# Antibody Fv variants against a bacterial rhodanese domain protein

A glutamine in a loop near the C-terminus stands out at this site on a bacterial rhodanese domain protein, because both chains of the starting antibody Fv reach it. Nothing here is measured in a lab: the structures and the effect of every mutation come from a model's predictions.

Target sequence: MDHSPGFLKIVNEAQPRVKEITIEQARERLAKNPKAVLIDVREDSEWQKGHAAEAMHLGKGILERDIEKAIPDQNTELIMYCGGGFRSIMSADNAQKMGYKNVYSLAGGYKAMLQGQWPMKT

Starting Fv: VH: EVQLVQSGAEVKKPGESLKISCKGSGYNFARIYIGWVRQMPGKGLEWMGIIYPGASVIRYSPSFQGQVTISADKSITTAYLQWSSLKASDTAMYYCARPMPVGGTALEYWGQGTLVTVSS VL: DIVMTQTPLSSPVTLGQPASISCRSSQSLLQSNGNYYLSWLQQRPGQPPRLLIYKASTRASGVPDRFSGSGAGTDFTLKISRVEAEDVGVYYCMQNKQLPKTFGGGTKVEIK

Folding the sequences together gives this model.
């Protein structure tokens, strides 16, 4: 399964500016910082089929519009995930452009979280 | 320093209820799984299940599903293991255990154990 | 469920000599991240279990270097290079790859 060339182009352009972490690193950060926010940037239909138990839902399509209302403190540590770790790179890049200073993209996304036995809800 | 401190030994009769506890300290209790392990007298270890306290997500071993209740109270950083009606075969040592937050869910920290004796 | 099989059941050893414990799983413990999700626990007489090794070969904090783990796929080994009196106890392997988590039957190490 391959992503389209145009999508990969913009992901690859954003990727050097974005901090990526593994699911193990994400769990460590969440365990150490009770104020850290895990953000699911997937679509509503994906969210409704299952999501990380502690996640906030801010879909990629509305992230820039809504993130300042949802998370007013731009010093908040943010860990963003999508299905496979590509959409969340772009979301993290945009959050950084908006002034969020501590933003991570979860490598491998929801798929990696399932394989790593992340706590889930529907 | 991470510590898991369990409630004291219990001597019970069949049919009685019981709730034993495991208090975690020195870490973010709500954000790490905590689980229970049974060791019957003279036997090996059996994984019973885990709870993620922050969202009350609970997973049981099939062997223990419906036999016990796992719960937690985040406000006092305490996990519980509970029976509604004890059997003699529930006589065992019960450990709580916390996995590593990093690296593959290995059980890094263990409580001291709670001995439960069920006899008529 | 992943079945974990340990051998031997008992390993009497002379002080200062090596001990070797085998663990076999009913299916591969390899995760997509390239790690083998196998751990080794030590239970000294009258004590709770203690983590020795995780991810097949990584020593947990405070574990002496005479303990080493190896293996891949379905076959794993714990070695104690020079058994000391404090190493007496029962050793368990445990798979951490999937739920339910499962243990080997244990190997008793004792001084002869």
């Amino acid at each position: 399964m391959d992503h389209s060339p145009g999508f990969l182009k913009i992901v690859n352009e954003a990727q050097p500016r974005v901090k990526e972490i593994t699911i193990e690193q994400a769990r460590e950060r969440l365990a150490k910082n009770p104020k850290a926010v895990l953000i699911d940037v997937r679509e509503d239909s994906e969210w409704q089929k299952g999501h990380a138990a502690e996640a906030m839902h801010l879909g990629k399509g509305i992230l820039e519009r809504d993130i300042e209302k949802a998370i007013p403190d731009q010093n908040t540590e943010l860990i963003m995930y999508c299905g496979g770790g590509f959409r969340s790179i772009m979301s993290a890049d945009n959050a950084q452009k908006m002034g969020y200073k501590n933003v991570y993209s979860l490598a491998g996304g929801y798929k990696a979280m399932l394989q790593g036995q992340w706590p889930m809800k529907t | 320093e991470v510590q898991l401190v369990q409630s004291g030994a219990e001597v019970k009769k069949p049919g009685e209820s019981l709730k034993i506890s495991c208090k975690g300290s020195g870490y973010n209790f709500a954000r790490i799984y905590i689980g229970w392990v049974r060791q019957m007298p003279g036997k090996g270890l059996e994984w019973m299940g885990i709870i993620y306290p922050g969202a009350s997500v609970i997973r049981y071993s099939p062997s223990f599903q419906g036999q016990v209740t796992i719960s937690a109270d985040k406000s006092i950083t305490t996990a519980y293991l509970q029976w509604s009606s004890l059997k003699a075969s529930d006589t065992a040592m019960y450990y709580c255990a916390r996995p590593m937050p990093v690296g593959g869910t290995a059980l890094e920290y263990w409580g001291q154990g709670t001995l439960v004796t069920v006899s008529s | 469920d992943i079945v974990m099989t340990q051998t031997p059941l008992s390993s009497p050893v002379t002080l200062g000599q090596p001990a070797s414990i085998s663990c076999r799983s009913s299916q591969s413990l390899l995760q997509s991240n390239g790690n083998y999700y196998l751990s080794w626990l030590q239970q000294r007489p009258g004590q709770p279990p203690r983590l020795l090794i995780y991810k097949a070969s990584t020593r947990a904090s405070g574990v002496p270097d005479r303990f080493s783990g190896s293996g891949a796929g379905t076959d794993f080994t714990l070695k104690i290079s020079r058994v000391e009196a404090e190493d007496v106890g029962v050793y368990y392997c445990m798979q951490n790859k999937q739920l339910p988590k499962t243990f080997g039957g244990g190997t008793k190490v004792e001084i002869k």

Numbering runs sequentially along each chain, not by an antibody scheme. Antibody residues are labelled heavy or light, and numbered residues without either label belong to the target.

The glutamine is Gln117. At the start, light Leu99 rests against it, and it forms hydrogen bonds with light Lys101, heavy Tyr33 and the backbones of light Asn96 and light Lys97. Elsewhere, heavy Arg31 and heavy Tyr52 meet Glu54, while CDR-H3 faces the helix carrying Glu24 and Glu28. Each step is made from the running best, initially the starting Fv, and compared with it.

## 1. Light L99F

Light L99F ranks worse than the starting Fv. The CDR-L3 leucine lies against Gln117, and with phenylalanine there the model cannot place the antibody reliably. A rigid ring may be too bulky for this spot among the hydrogen bonds to Gln117.

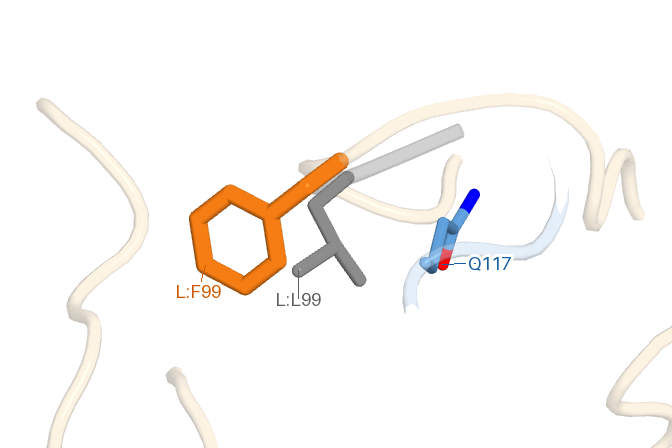
Light L99F beside Gln117, with the old side chain in gray, the new one in orange and the target in blue. Dashes in these pictures mark polar contacts in a single prediction; the text counts only contacts that most of the models share.

## 2. Light K97F + K101R

Predicted binding is reduced by light K97F + K101R. Both CDR-L3 lysines hydrogen-bond to Gln117, light Lys97 through its backbone, and the variant has no dependable pose. Phenylalanine could keep a backbone bond in principle, so a changed loop shape or the broader tip of arginine may be responsible.

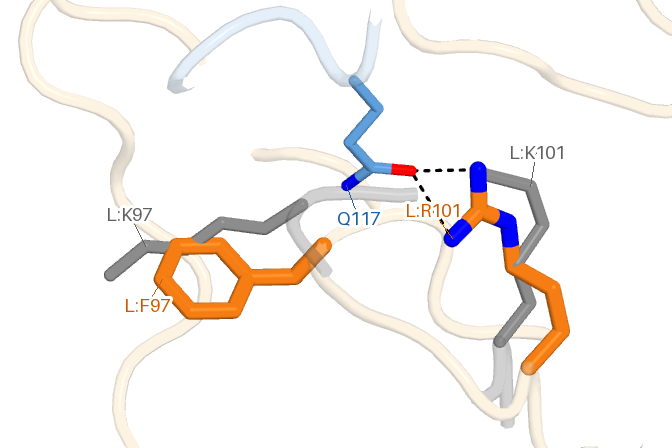
Light K97F + K101R next to target Gln117.

## 3. Heavy R31W + V57I

With heavy R31W + V57I, the Fv is less likely to bind, by the model. Heavy Arg31 in CDR-H1 forms a salt bridge with Glu54, bonds to the backbones of Pro34 and Ala36, and leans on Leu30 and Ala31. Heavy Val57 in CDR-H2 touches Pro119.

The variant's placement is uncertain. Tryptophan lacks arginine's charge and most of its hydrogen-bond donors, which makes it the likelier cause, though neither mutation is tested alone.

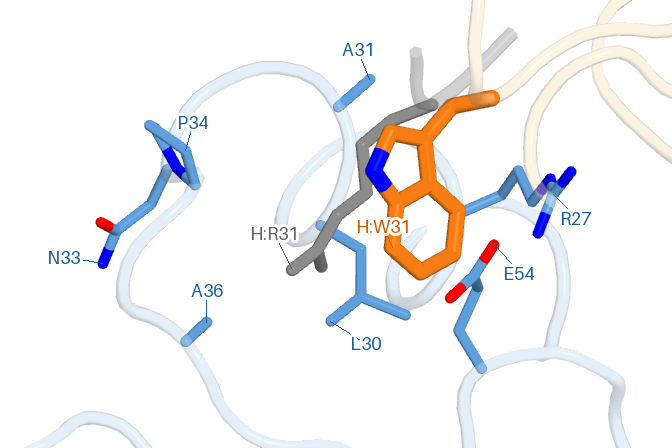
Heavy R31W among target residues including Leu30, Ala31, Pro34, Ala36 and Glu54.

## 4. Heavy V102A

Heavy V102A improves predicted binding and becomes the running best. The CDR-H3 valine sits against Glu24 and Glu28, whereas alanine reaches only Glu24. Heavy Ala55 also loses touch with Ala53. These lost contacts do not explain the gain.

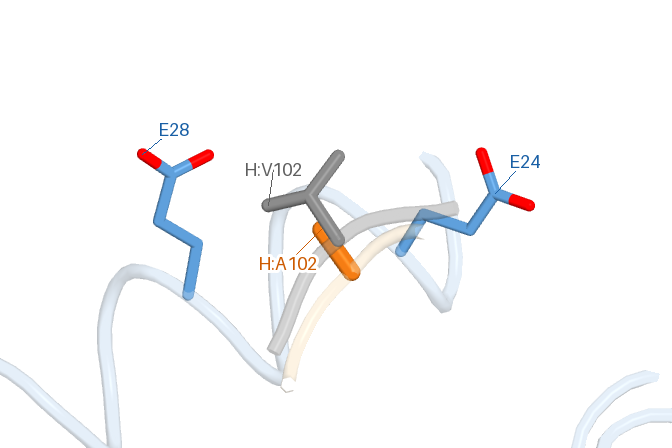
Heavy V102A facing target Glu24 and Glu28.

## 5. Light L99F

Light L99F, now made on top of heavy V102A, ranks far worse. Replacing the leucine that lies against Gln117 again leaves no trustworthy pose. A loss in both backgrounds suggests that the ring fits poorly at this position.

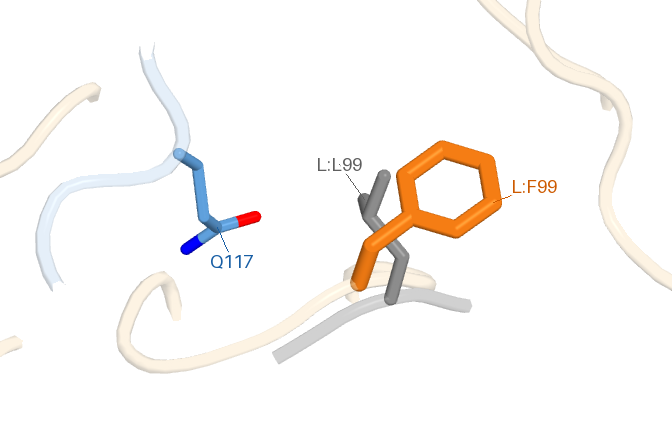
Light L99F shown with target Gln117.

## 6. Light K97Y + L99F

Light K97Y + L99F is expected to be a much weaker binder. The original residues give Gln117 a backbone hydrogen bond and a nonpolar surface, and with aromatic rings at both positions the model settles on no clear arrangement. Light L99F alone causes a large drop, so the tyrosine's own effect is unknown.

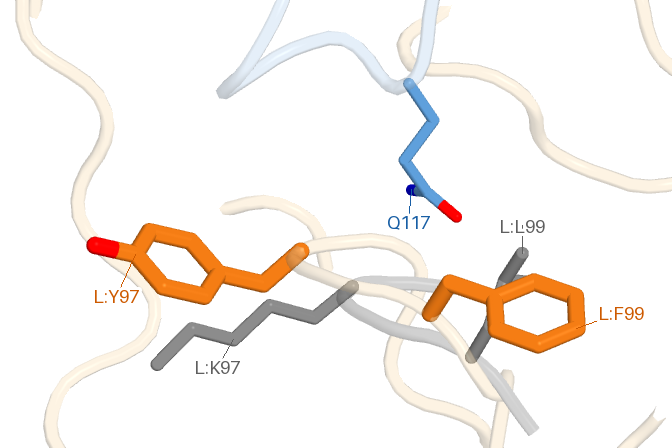
Light K97Y + L99F around target Gln117.

## 7. Heavy Y33L + Y52H

Predicted binding is sharply reduced with heavy Y33L + Y52H. Heavy Tyr33 in CDR-H1 bonds to the Gln117 backbone and covers part of Pro119. Heavy Tyr52 in CDR-H2 bonds to Glu54 and lies against Arg27, Glu54 and Pro119.

The new contacts cannot be assigned with confidence. Aromatic rings pack well against proline, leucine has no hydroxyl, and histidine has a shorter reach than tyrosine, so the pair probably gives up both packing and polar bonds.

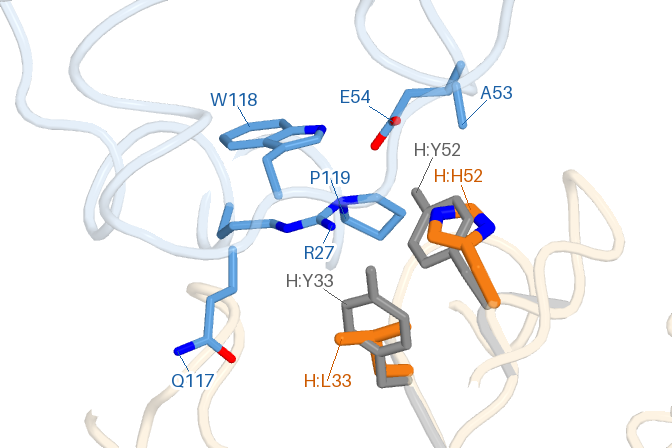
Heavy Y33L + Y52H with target residues including Arg27, Glu54, Gln117 and Pro119.

## 8. Heavy T105L + light N33D

Heavy T105L + light N33D ranks better, and both mutations join heavy V102A in the running best. The CDR-H3 threonine only grazes Gly116 and Gln117, while the longer leucine packs against Arg27 and Gln117. Heavy Pro101 gains packing and a backbone bond with Arg27. In CDR-H1, heavy Arg31 gains a bond to the backbone of target Asn33, while it and heavy Asn28 each lose a contact with Ala31.

In CDR-L1, light Asn33 makes only faint contact with Glu24, and aspartate puts a negative charge close to that acid. This would normally be unfavorable, so the leucine is the more plausible source of the gain, but no variant separates them.

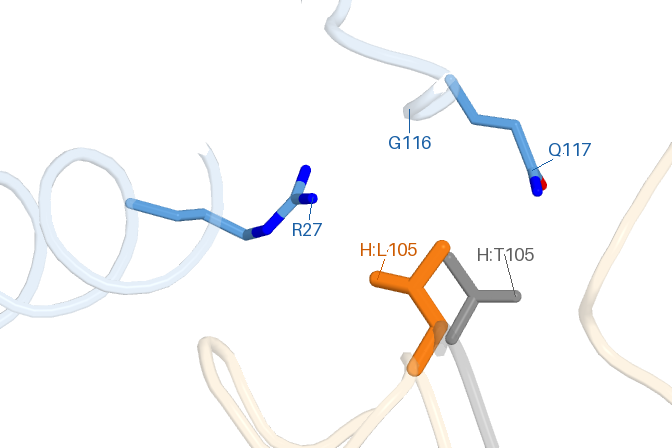
Heavy T105L near target Arg27, Gly116 and Gln117.

## 9. Heavy R31Y + G103R

By the model, heavy R31Y + G103R is far less likely to bind. Heavy Arg31 pairs with Glu54 and bonds to the target backbone at Leu30, Asn33, Pro34 and Ala36, while heavy Gly103 in CDR-H3 just brushes Glu24. No reliable pose emerges for the variant. Tyrosine is unlikely to reproduce the arginine's network, and replacing glycine may also strain the loop.

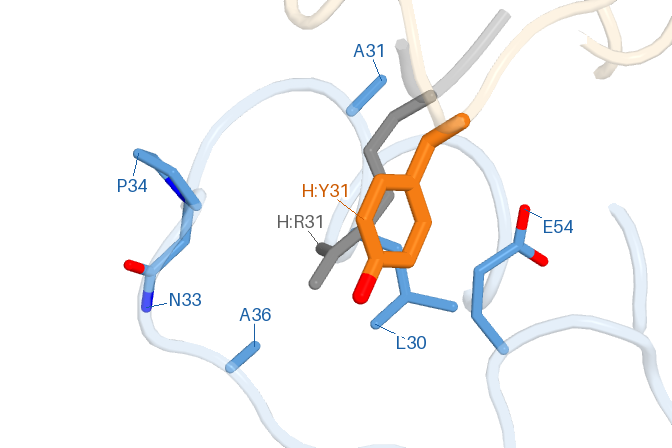
Heavy R31Y with target Leu30, Ala31, Asn33, Pro34, Ala36 and Glu54.

## 10. Heavy L105Y + light K55E

Heavy L105Y + light K55E is expected to hurt badly. Heavy Leu105 fits against Arg27 and Gln117, and light Lys55 in CDR-L2 forms a salt bridge with Glu24. The model cannot position the variant with confidence. The charge reversal probably turns attraction into repulsion, and tyrosine may crowd the space that leucine fills.

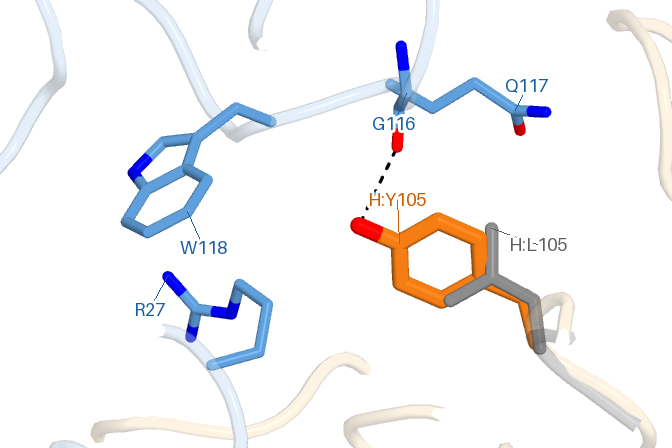
Heavy L105Y beside target Arg27, Gly116, Gln117 and Trp118.

## 11. Heavy P101Y + A102V

Heavy P101Y + A102V is expected to give a stronger binder and is carried forward as the running best. The CDR-H3 proline touches Arg27 and Glu28 and bonds to Arg27 through its backbone. Tyrosine instead lies along Glu28, Ala31 and Lys32. The restored valine contacts Glu24 and Glu28, as the alanine does by this stage.

Heavy Asn28 and heavy Arg31 regain their contacts with Ala31, and light Gln31 adds packing against Gln115. Heavy Arg31 gives up its packing with Leu30 and its bonds to target Asn33 and Pro34. The broad ring covering the helix may account for the gain, although it is not tested alone.

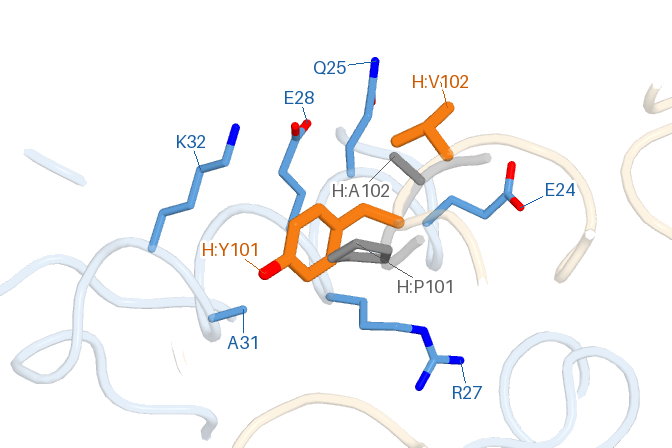
Heavy P101Y + A102V along target residues including Glu24, Arg27, Glu28, Ala31 and Lys32.

## 12. Heavy Y101R + light Q31R

Heavy Y101R + light Q31R ranks far below the running best. Heavy Arg101 keeps the tyrosine's contact with Ala31 but not those with Glu28 and Lys32. In CDR-L1, light Arg31 retains the bond to the Gln115 backbone and trades packing there for a bond to Gln117, while light Asn96 loses its own bond to Gln117.

Heavy Arg31 recovers its Pro34 bond, and light Asp33 is no longer close to Glu24. These polar gains apparently fail to offset the losses.

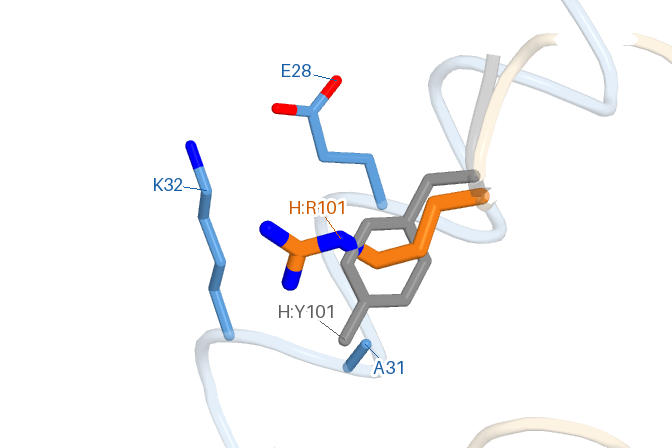
Heavy Y101R opposite target Glu28, Ala31 and Lys32.

## 13. Light Q31E + N96V

Light Q31E + N96V greatly reduces predicted binding. Light Gln31 rests on Gln115 and bonds to its backbone, whereas glutamate hardly reaches it, perhaps because a carboxylate cannot donate a hydrogen bond as an amide can. Light Val96 in CDR-L3 keeps the backbone bond to Gln117.

The bonds from light Lys101 to Gln117 and from heavy Gly103 to Glu24 also disappear. New CDR-H3 contacts with Arg27 do not seem to compensate.

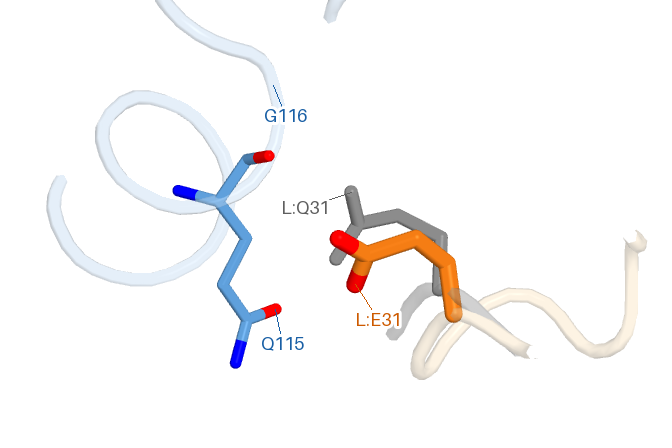
Light Q31E near target Gln115 and Gly116.

## 14. Heavy L105I + light Y37E

A much weaker binder is expected from heavy L105I + light Y37E. Heavy Leu105 lies against Gln117, and light Tyr37 in CDR-L1 skims Glu24. The variant's pose is too uncertain to read. Another acid near Glu24 may be repelled, and isoleucine, which branches closer to the backbone, may fit less well than leucine.

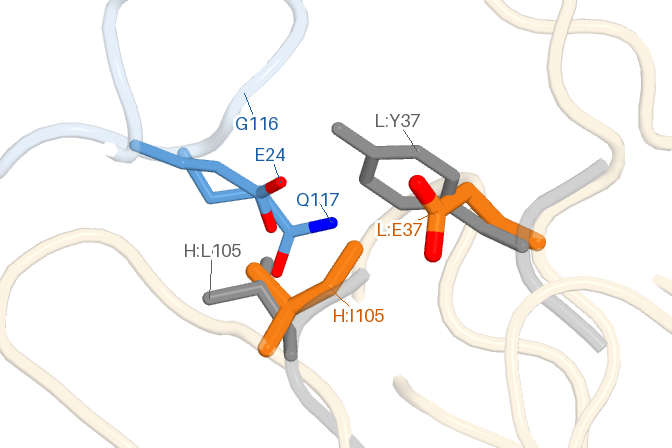
Heavy L105I + light Y37E laid onto the earlier design's pose, with target Glu24, Gly116 and Gln117.

## 15. Heavy N28D + Y101G

Heavy N28D + Y101G makes binding far less likely, by the model. Heavy Asn28 in CDR-H1 touches Ala31 and bonds to its backbone, and heavy Tyr101 covers Glu28, Ala31 and Lys32. The model finds no convincing placement for the variant. Glycine removes the whole ring and aspartate lacks the amide donor, so either could contribute.

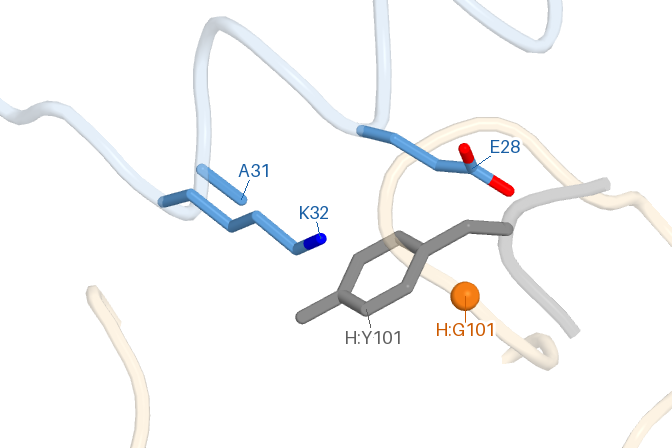
Heavy Y101G with target Glu28, Ala31 and Lys32.

## The overall best design

The design from step 11 is the overall best. It ranks far better than the start, and its interface is predicted with confidence. It carries heavy P101Y + heavy T105L + light N33D, with heavy position 102 back at valine.

Final Fv: VH: EVQLVQSGAEVKKPGESLKISCKGSGYNFARIYIGWVRQMPGKGLEWMGIIYPGASVIRYSPSFQGQVTISADKSITTAYLQWSSLKASDTAMYYCARPMYVGGLALEYWGQGTLVTVSS VL: DIVMTQTPLSSPVTLGQPASISCRSSQSLLQSDGNYYLSWLQQRPGQPPRLLIYKASTRASGVPDRFSGSGAGTDFTLKISRVEAEDVGVYYCMQNKQLPKTFGGGTKVEIK

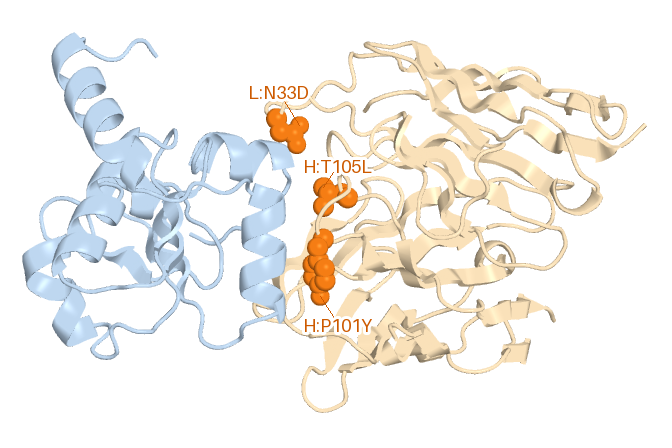
The whole final complex, with the target in pale blue, the Fv in pale orange and the side chains that differ from the start as orange spheres.

## What this target wants from a binder

Around Gln117, the predictions favor hydrogen bonds from light Lys101 and the CDR-L3 backbone, flanked by leucines at light 99 and heavy 105. A neutral amide at light 31 suits neighboring Gln115. They also favor arginine at heavy 31 to pair with Glu54 and reach the target backbone, and tyrosines at heavy 33 and 52 to cover Pro119 while making hydrogen bonds.

Along the helix, the preferred design has tyrosine at heavy 101, a small nonpolar residue at heavy 102, asparagine at heavy 28 beside Ala31, and lysine at light 55 opposite Glu24.

The clearest thing to avoid is phenylalanine at light 99, which lowers predicted binding by itself. The other cautions rest on paired mutations and are less certain: aromatic replacements for heavy Arg31, loss of the interface tyrosines, and glutamate at light 31, 37 or 55. Acids are not excluded everywhere, since the best design holds light Asp33 close to Glu24.